Designing an antibody Fv against a bacterial helix-turn-helix regulator

The target, a bacterial helix-turn-helix transcriptional regulator, poses a mixed chemical problem. Its largely helical site sets acidic and basic side chains beside hydrophobic ones, so a binder must cover nonpolar surface without leaving charges buried and unpaired.

Target sequence: MNRIRDLREDRDLRQIDVSKGTGIDQKTLSNYETGKTNPDSYSIIKLAEFFQVSTDYLLGYSTISIKNHQNVINRLERIEQELSEIKKAIQNS

Starting Fv: VH: QVQLVQSGAEVKKPGSSVKVSCKASGYTFTSYFISWVRQAPGQGLEYLGIIFPGFGVANYNEKFKGRVTITADKSTSTAYMELSSLRSEDTAVYYCARVPYGAEGPNTGMDVWGQGTMVTVSS VL: DVVMTQSPLSLPVTLGQPASISCRSSQSLLDSDGDTWLYWFQQRPGQSPRRLIYKASNRASGVPDRFSGSGSGTDFTLKISRVEAEDVGVYYCMQDNQRPETFGQGTKLEIK

Co-folded model of the target and the binder:
Amino acid sequence: MNRIRDLREDRDLRQIDVSKGTGIDQKTLSNYETGKTNPDSYSIIKLAEFFQVSTDYLLGYSTISIKNHQNVINRLERIEQELSEIKKAIQNS
Amino acid sequence: QVQLVQSGAEVKKPGSSVKVSCKASGYTFTSYFISWVRQAPGQGLEYLGIIFPGFGVANYNEKFKGRVTITADKSTSTAYMELSSLRSEDTAVYYCARVPYGAEGPNTGMDVWGQGTMVTVSS
Amino acid sequence: DVVMTQSPLSLPVTLGQPASISCRSSQSLLDSDGDTWLYWFQQRPGQSPRRLIYKASNRASGVPDRFSGSGSGTDFTLKISRVEAEDVGVYYCMQDNQRPETFGQGTKLEIK
């Protein structure tokens, strides 16, 4: 069972948002999420790259997302930047 | 620090084309959407379209379909908007804006905007 | 297209007083998951727009807590509890529930 729906919902994305990014039409995405059809290799690669996870994680063969690690790093960097901006604002008040 | 820096002002004749650039820095360019919005002098905001630079997939406001082309160059972290068959009513400030999605955070709308590019169409 | 209607279009306010801006959509902005795809932007004179509120009521990072958004369905409100001089500018609502994304006409906030 693939993780496409879980990945989309965890990120508060609509199917149309994934469609906008990947070019995969929304009906086809819905069929992938319900298991009515299986994604081809092109779609697997685009979805994995869009969600920034490994293809194995997308397909449910791995419990550890290699690109999920990078996402945590990216979020930490963003939080650090926001803290720095708050610190500057306090110092300038 | 996240920045979107746009190309300079342009003066164009009716019937010509304009291509505005939007150079991104301070984040992973291929991981965020870039949208384009314009504002005619003294008027409101109008949506043109959006691109995902990772795949070059663009979506357009149907009002402008056929005249607007949105592209991205991953090697320079630069998005482009080209508007063809220019008319005087296309005179506006053109903005690019970053849109978060997925792994970079939840979709919270246009979070960082470029400084704008004035395009003047006059005969 | 979803039509976004703002009122008033011009809003003179005394410093320190509250301000309220209305936005009405021609269709519901509530999706099947219970999310409301409405945004508020501020454009100060001579500047690019700035995000204030996303998903109707969530204040963006770095936005003062005197700004709040509310509403659901088709009727939405941006409130400023105590207007400051830096709040001068034009305020836009935007919907992203249906393509294409559409903006209200804007509300110009001025100090009396």

All structures and binding outcomes here are computed, not measured. Numbering is sequential along each chain. Binder residues are marked VH or VL, and unmarked residues belong to the target. Each variant is compared with the parent sequence, meaning the best design up to that point.

Do VH Ala103Trp and VL Trp37Gln together raise predicted binding? They don't; they lower it. VH Ala103 has no steady contact, while VL Trp37 lies against Arg14. The variant cannot be placed reliably on the target, so its contacts offer no explanation and neither swap can be singled out.

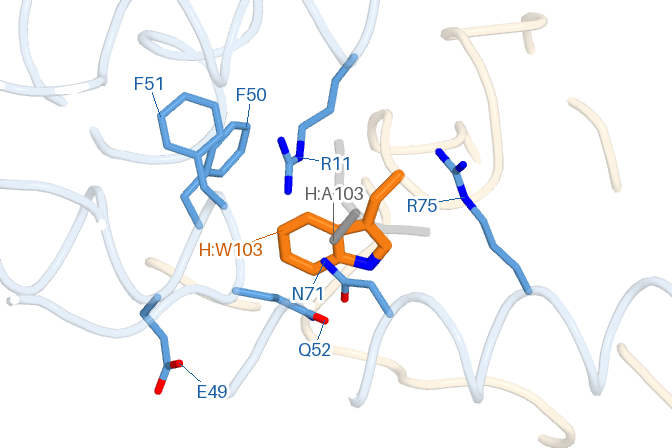
VH Ala103Trp is overlaid on the parent pose near Arg11, Phe50 and Gln52, with the old side chain gray, the new one orange and target residues blue. Here and below, any dashes link polar atoms that lie close in one sampled model; only those that persist from model to model count as bonds in the text.

Does VL Trp37Val affect how the Fv binds? It seems to: predicted binding weakens. Again no reliable pose emerges. An indole offers a broad face to an arginine, and valine is probably too small to cover Arg14 in the same way.

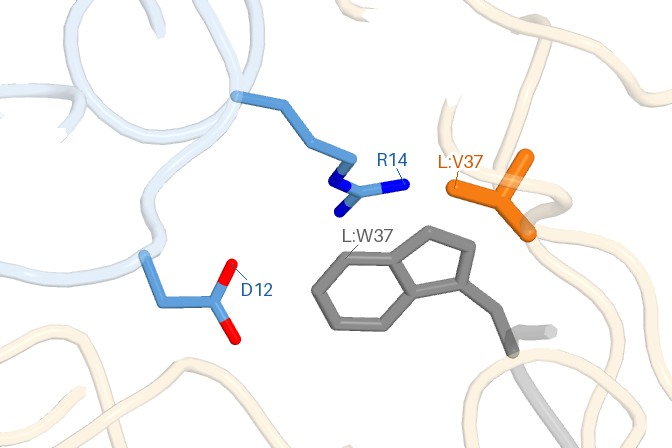
VL Trp37Val is shown with target Asp12 and Arg14.

Would a variant with VH Phe55Asn and VH Asn107Arg be a stronger or a weaker candidate? Far stronger, by prediction, and it becomes the parent sequence. VH Phe55 rests on Thr22, Lys46, Glu49 and Phe50, whereas the asparagine hydrogen-bonds to the backbones of Gly21 and Lys46. VH Asn107 only grazes Asp17, whereas the arginine forms a salt bridge with Asp12 and bonds to its backbone. VH Tyr101 also gains a hydrogen bond to the Phe50 backbone. Better polar pairing may explain the gain, though the two swaps are not separated.

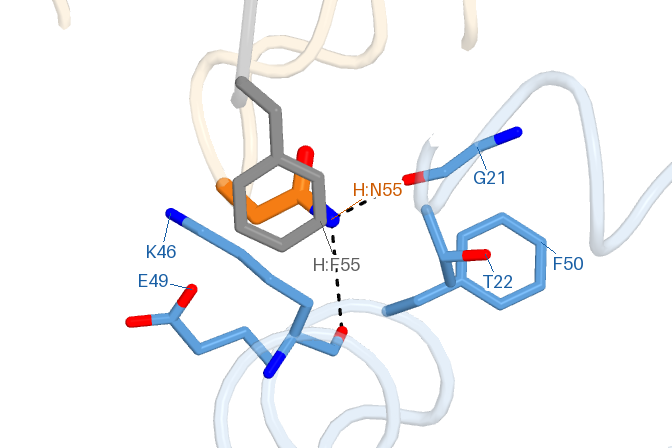
VH Phe55Asn is shown with target Gly21, Thr22, Lys46, Glu49 and Phe50.

Does VH Phe52Ser raise modelled binding? No, it lowers it. The phenyl ring sits against Phe50, while serine touches Gly21 instead. Hydrogen bonds from VH Ser31, VH Asn55 and VH Tyr101 also disappear, suggesting that the ring helps seat the surrounding loops.

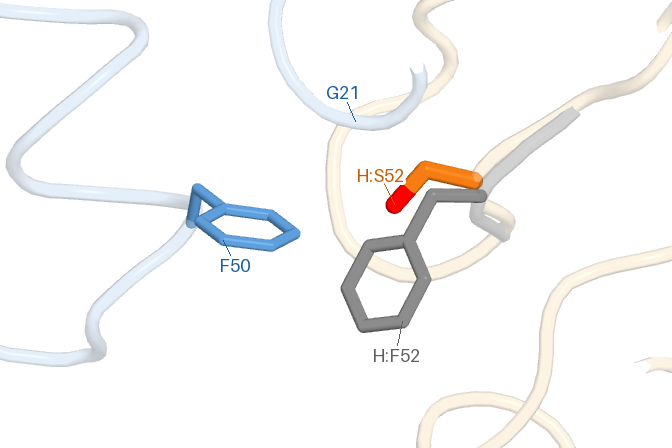
VH Phe52Ser is shown in overlay with target Gly21 and Phe50.

Does VL Arg99Trp make a difference to binding? Apparently so: predicted binding improves, and the swap is carried forward. Both side chains lie against Lys20, but tryptophan can cover the lysine's hydrocarbon stem without bringing another positive charge. That plausibly outweighs the loss of packing between VH Arg107 and Asp12.

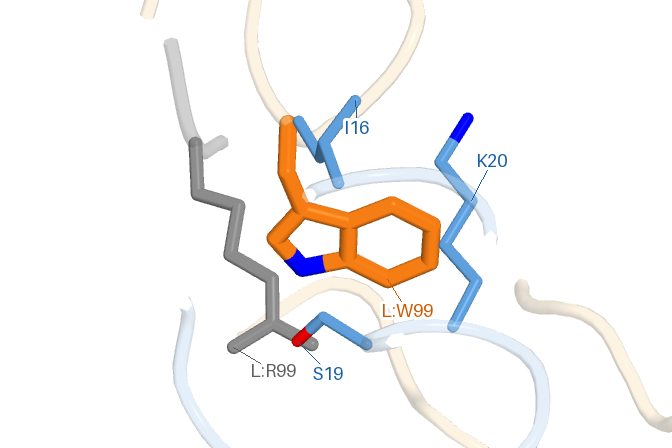
VL Arg99Trp is shown with target Ile16, Ser19 and Lys20.

Would VH Thr30Gln with VH Tyr101Asp make a stronger or a weaker candidate? Weaker, the prediction suggests. Either residue at VH 30 merely brushes Gln52. VH Tyr101, however, covers Leu13 and Phe50 and bonds to the Phe50 backbone, while aspartate scarcely reaches Leu13. A short, charged group on this hydrophobic patch is the likelier cause, although it is not tested alone.

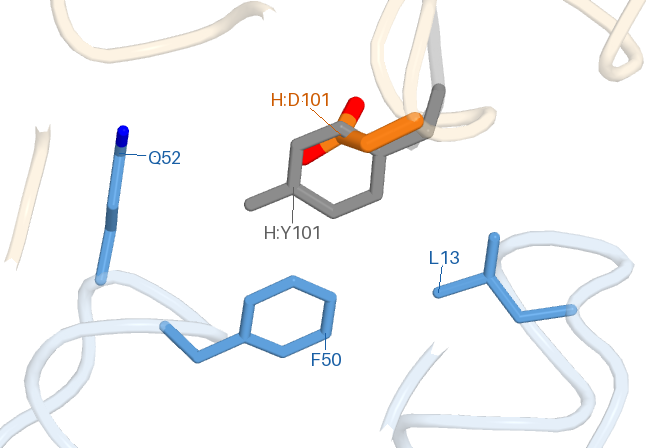
VH Tyr101Asp is shown with target Leu13, Phe50 and Gln52.

Do VH Ser31Ile and VH Phe52Trp raise computed binding? They don't; it falls. Isoleucine cannot keep the serine's hydrogen bond to Gln52. Tryptophan retains Phe50 and adds Gly21, but VH Asn55 loses a bond to the Lys46 backbone. The missing hydroxyl, crowding by the larger ring, or both could be responsible.

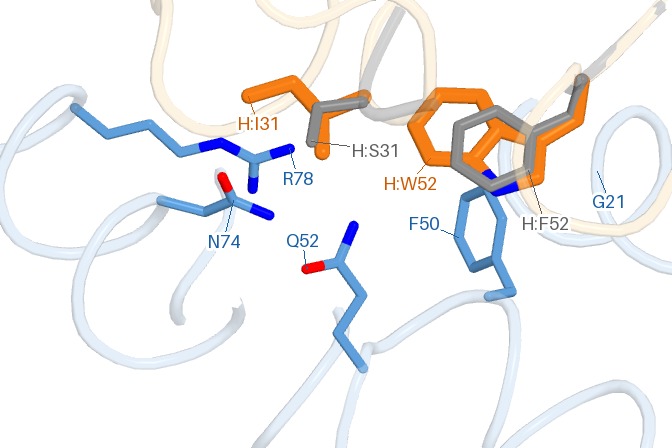
VH Phe52Trp and VH Ser31Ile are shown in overlay with target Gly21, Phe50 and Gln52.

Does VH Ser31Arg affect predicted binding? It doesn't appear to, so the parent sequence stays. Arginine hydrogen-bonds to Gln52 as serine does, and its added packing there brings no evident benefit.

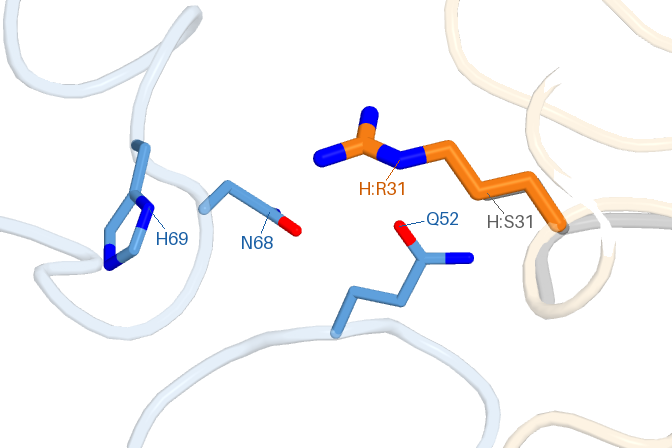
VH Ser31Arg is shown with target Gln52, Asn68 and His69.

Would the variant carrying VH Glu104Arg and VH Arg107Asn be stronger or weaker? Stronger, as modelled, and both swaps enter the parent sequence. VH 107 gives up its salt bridges to Asp12 and Asp17, but also stops holding a positive charge near Arg14. VH Glu104 has no lasting contact, whereas VH Arg104 lies against Asp12 and Arg14. Its backbone and that of VH Ala103 now hydrogen-bond to the Asp12 backbone. Removing an acid may let this loop settle beside the acidic Asp12.

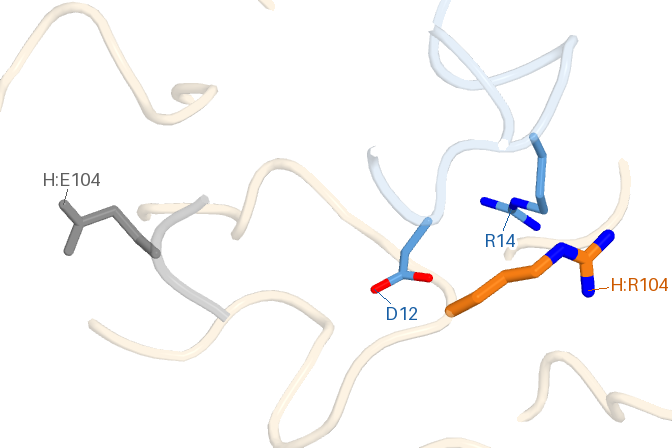
VH Glu104Arg is shown in overlay with target Asp12 and Arg14.

Does VH Ile50Tyr raise predicted binding? It doesn't; it lowers it. Tyrosine keeps the isoleucine's contact with Lys20 and adds a hydrogen bond to its backbone. Yet VH Asn59 loses its own bond to that backbone, and VH Asn55 loses one to Lys46. The bulkier residue seems to gain its bond at its neighbours' expense.

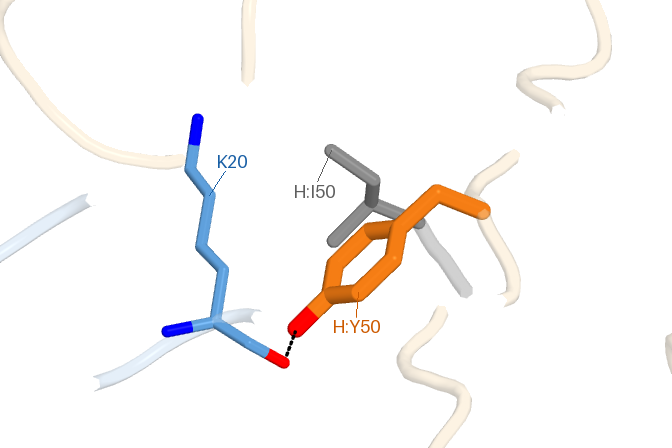
VH Ile50Tyr is shown with target Lys20.

Do VH Asn55His and VL Asp96Gln alter binding? They seem to: modelled binding weakens sharply. Histidine hydrogen-bonds to Lys46, Glu49 and Phe50 but drops the asparagine's bond to Gly21. The neutral VL Gln96 keeps a backbone bond to Arg14 while losing the aspartate's salt bridges to Arg14 and Lys20, and the pose shifts. Lost charge pairing is a plausible cause, though histidine may contribute.

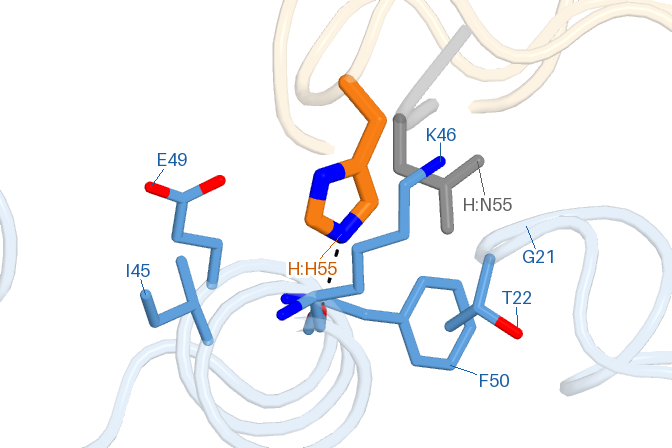
VH Asn55His is shown with target Gly21, Lys46, Glu49 and Phe50.

Would VH Val57His with VL Trp37Gln give a stronger or a weaker candidate? Much weaker, by prediction. Histidine trades the valine's contact with Lys46 for packing and a hydrogen bond at Gly23, and VH Asn55 loses a bond to Lys46. Glutamine still touches Arg14 but lacks tryptophan's aromatic face, and VH Arg104 loses its packing there. Two parts of the interface are disturbed, so the cost may be shared.

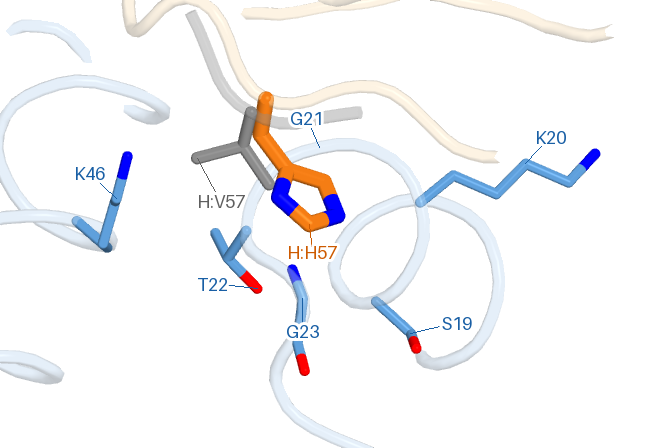
VH Val57His is shown with target Gly21, Thr22, Gly23 and Lys46.

Do VH Gly105Arg and VL Asp96Asn raise computed binding? No, they lower it greatly. The glycine grazes Asp12, and arginine finds no steady partner. Asparagine matches aspartate in size but loses the salt bridges to Arg14 and Lys20. The pose moves, and VH Ala103 and VH Arg104 lose their backbone bonds to Asp12. This again points to the charge at VL 96, although replacing a flexible glycine could also distort the VH loop.

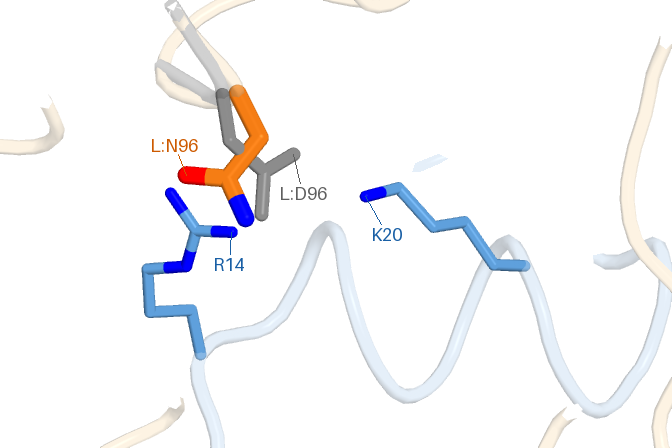
VL Asp96Asn is shown in overlay with target Arg14 and Lys20.

Does VH Ser31Asn change how well the Fv is expected to bind? It doesn't seem to, and serine stays. In this parent sequence serine only brushes Gln52. Asparagine hydrogen-bonds to it and to the Asn74 backbone, and touches Arg78, but these extra contacts yield no clear gain.

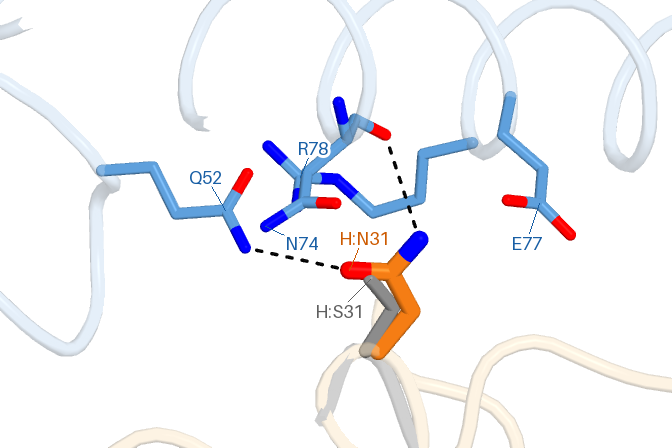
VH Ser31Asn is shown in overlay with target Gln52, Asn74 and Arg78.

Would the VH Phe52Met variant be a stronger or a weaker candidate? Far weaker, as modelled. Methionine keeps the contact with Phe50 and adds Gly21, but VH Asn55, VH Tyr101 and VH Ala103 lose interactions with Lys46, Arg11 and Asp12, respectively. Taken with the serine and tryptophan variants, this suggests that the phenyl ring's particular shape matters more than hydrophobicity alone.

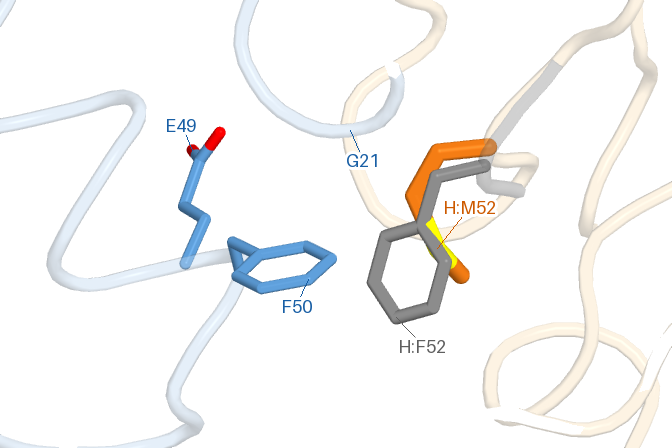
VH Phe52Met is shown with target Gly21, Glu49 and Phe50.

Does VH Arg104Glu raise predicted binding? It doesn't; it lowers it. The arginine's contacts with Asp12 and Arg14 vanish, as does the backbone bond from VH Ala103, perhaps because Asp12 repels glutamate. This single reversal shows that VH Arg104 contributes to the prediction in its own right.

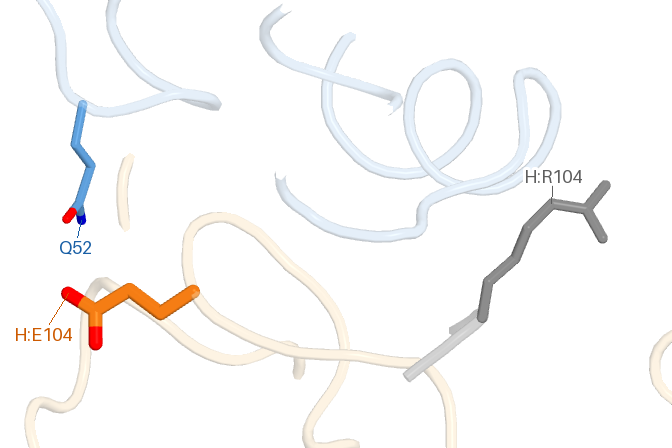
VH Arg104Glu is shown in overlay with target Gln52.

Do VL Trp99Phe and VL Glu101Pro affect binding? They appear to: predicted binding drops steeply. Phenylalanine still lies against Lys20, but proline loses the glutamate's salt bridge to that lysine, and VH Ala103 loses its bond to Asp12. The missing charge is a likely cause, though the smaller ring or proline's constrained backbone may also matter.

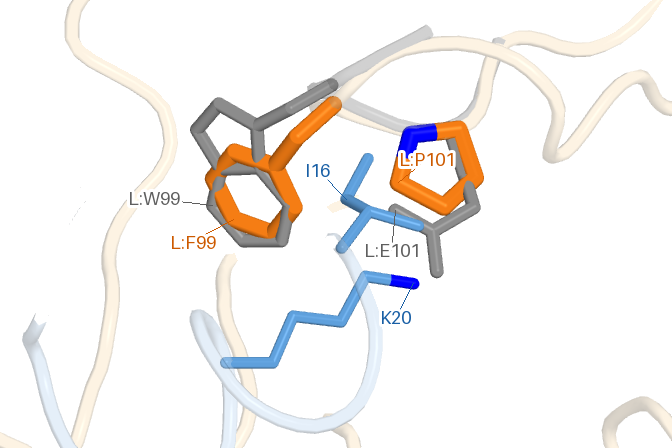
VL Trp99Phe and VL Glu101Pro are shown in overlay with target Ile16 and Lys20.

The best design overall carries VH Phe55Asn, VH Glu104Arg and VL Arg99Trp, with VH 107 back at its starting asparagine. It is predicted to bind far better than the start, and its interface is modelled with confidence.

Final Fv: VH: QVQLVQSGAEVKKPGSSVKVSCKASGYTFTSYFISWVRQAPGQGLEYLGIIFPGNGVANYNEKFKGRVTITADKSTSTAYMELSSLRSEDTAVYYCARVPYGARGPNTGMDVWGQGTMVTVSS VL: DVVMTQSPLSLPVTLGQPASISCRSSQSLLDSDGDTWLYWFQQRPGQSPRRLIYKASNRASGVPDRFSGSGSGTDFTLKISRVEAEDVGVYYCMQDNQWPETFGQGTKLEIK

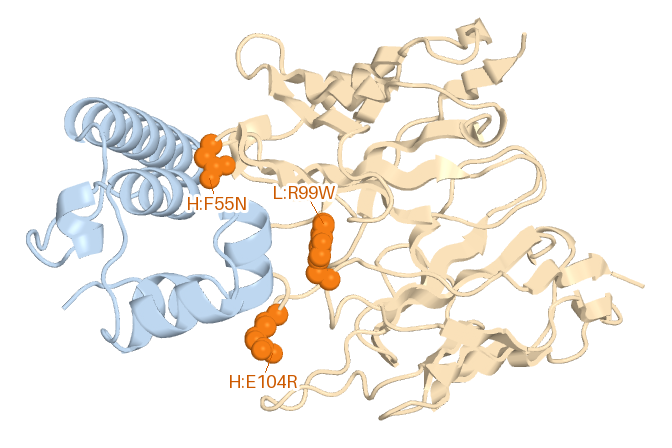
The whole complex shows the target in pale blue and the binder in pale orange, with side chains that differ from the start as orange spheres.

The predictions favor a binder that surrounds Arg14 and Lys20 with acids and aromatic faces. VL Asp96 and VL Glu101 supply the salt bridges, while VL Trp37 and VL Trp99 supply the packing. The hydrophobic patch at Leu13 and Phe50 is best served by VH Phe52 and VH Tyr101. Along the target backbone at Lys20, Gly21 and Lys46, compact residues are favored: VH Asn55 and VH Asn59 for hydrogen bonds, and VH Ile50 and VH Val57 for packing. Beside Asp12, arginine at VH 104 appears to support backbone pairing, while VH 31 accepts serine, asparagine or arginine about equally.

The same predictions argue against neutralizing the two VL acids, shrinking VL Trp37, replacing VH Phe52 or placing an acid at VH 101 or VH 104, though some of this evidence comes only from paired swaps. They also disfavor larger side chains that add one hydrogen bond while disrupting those around it.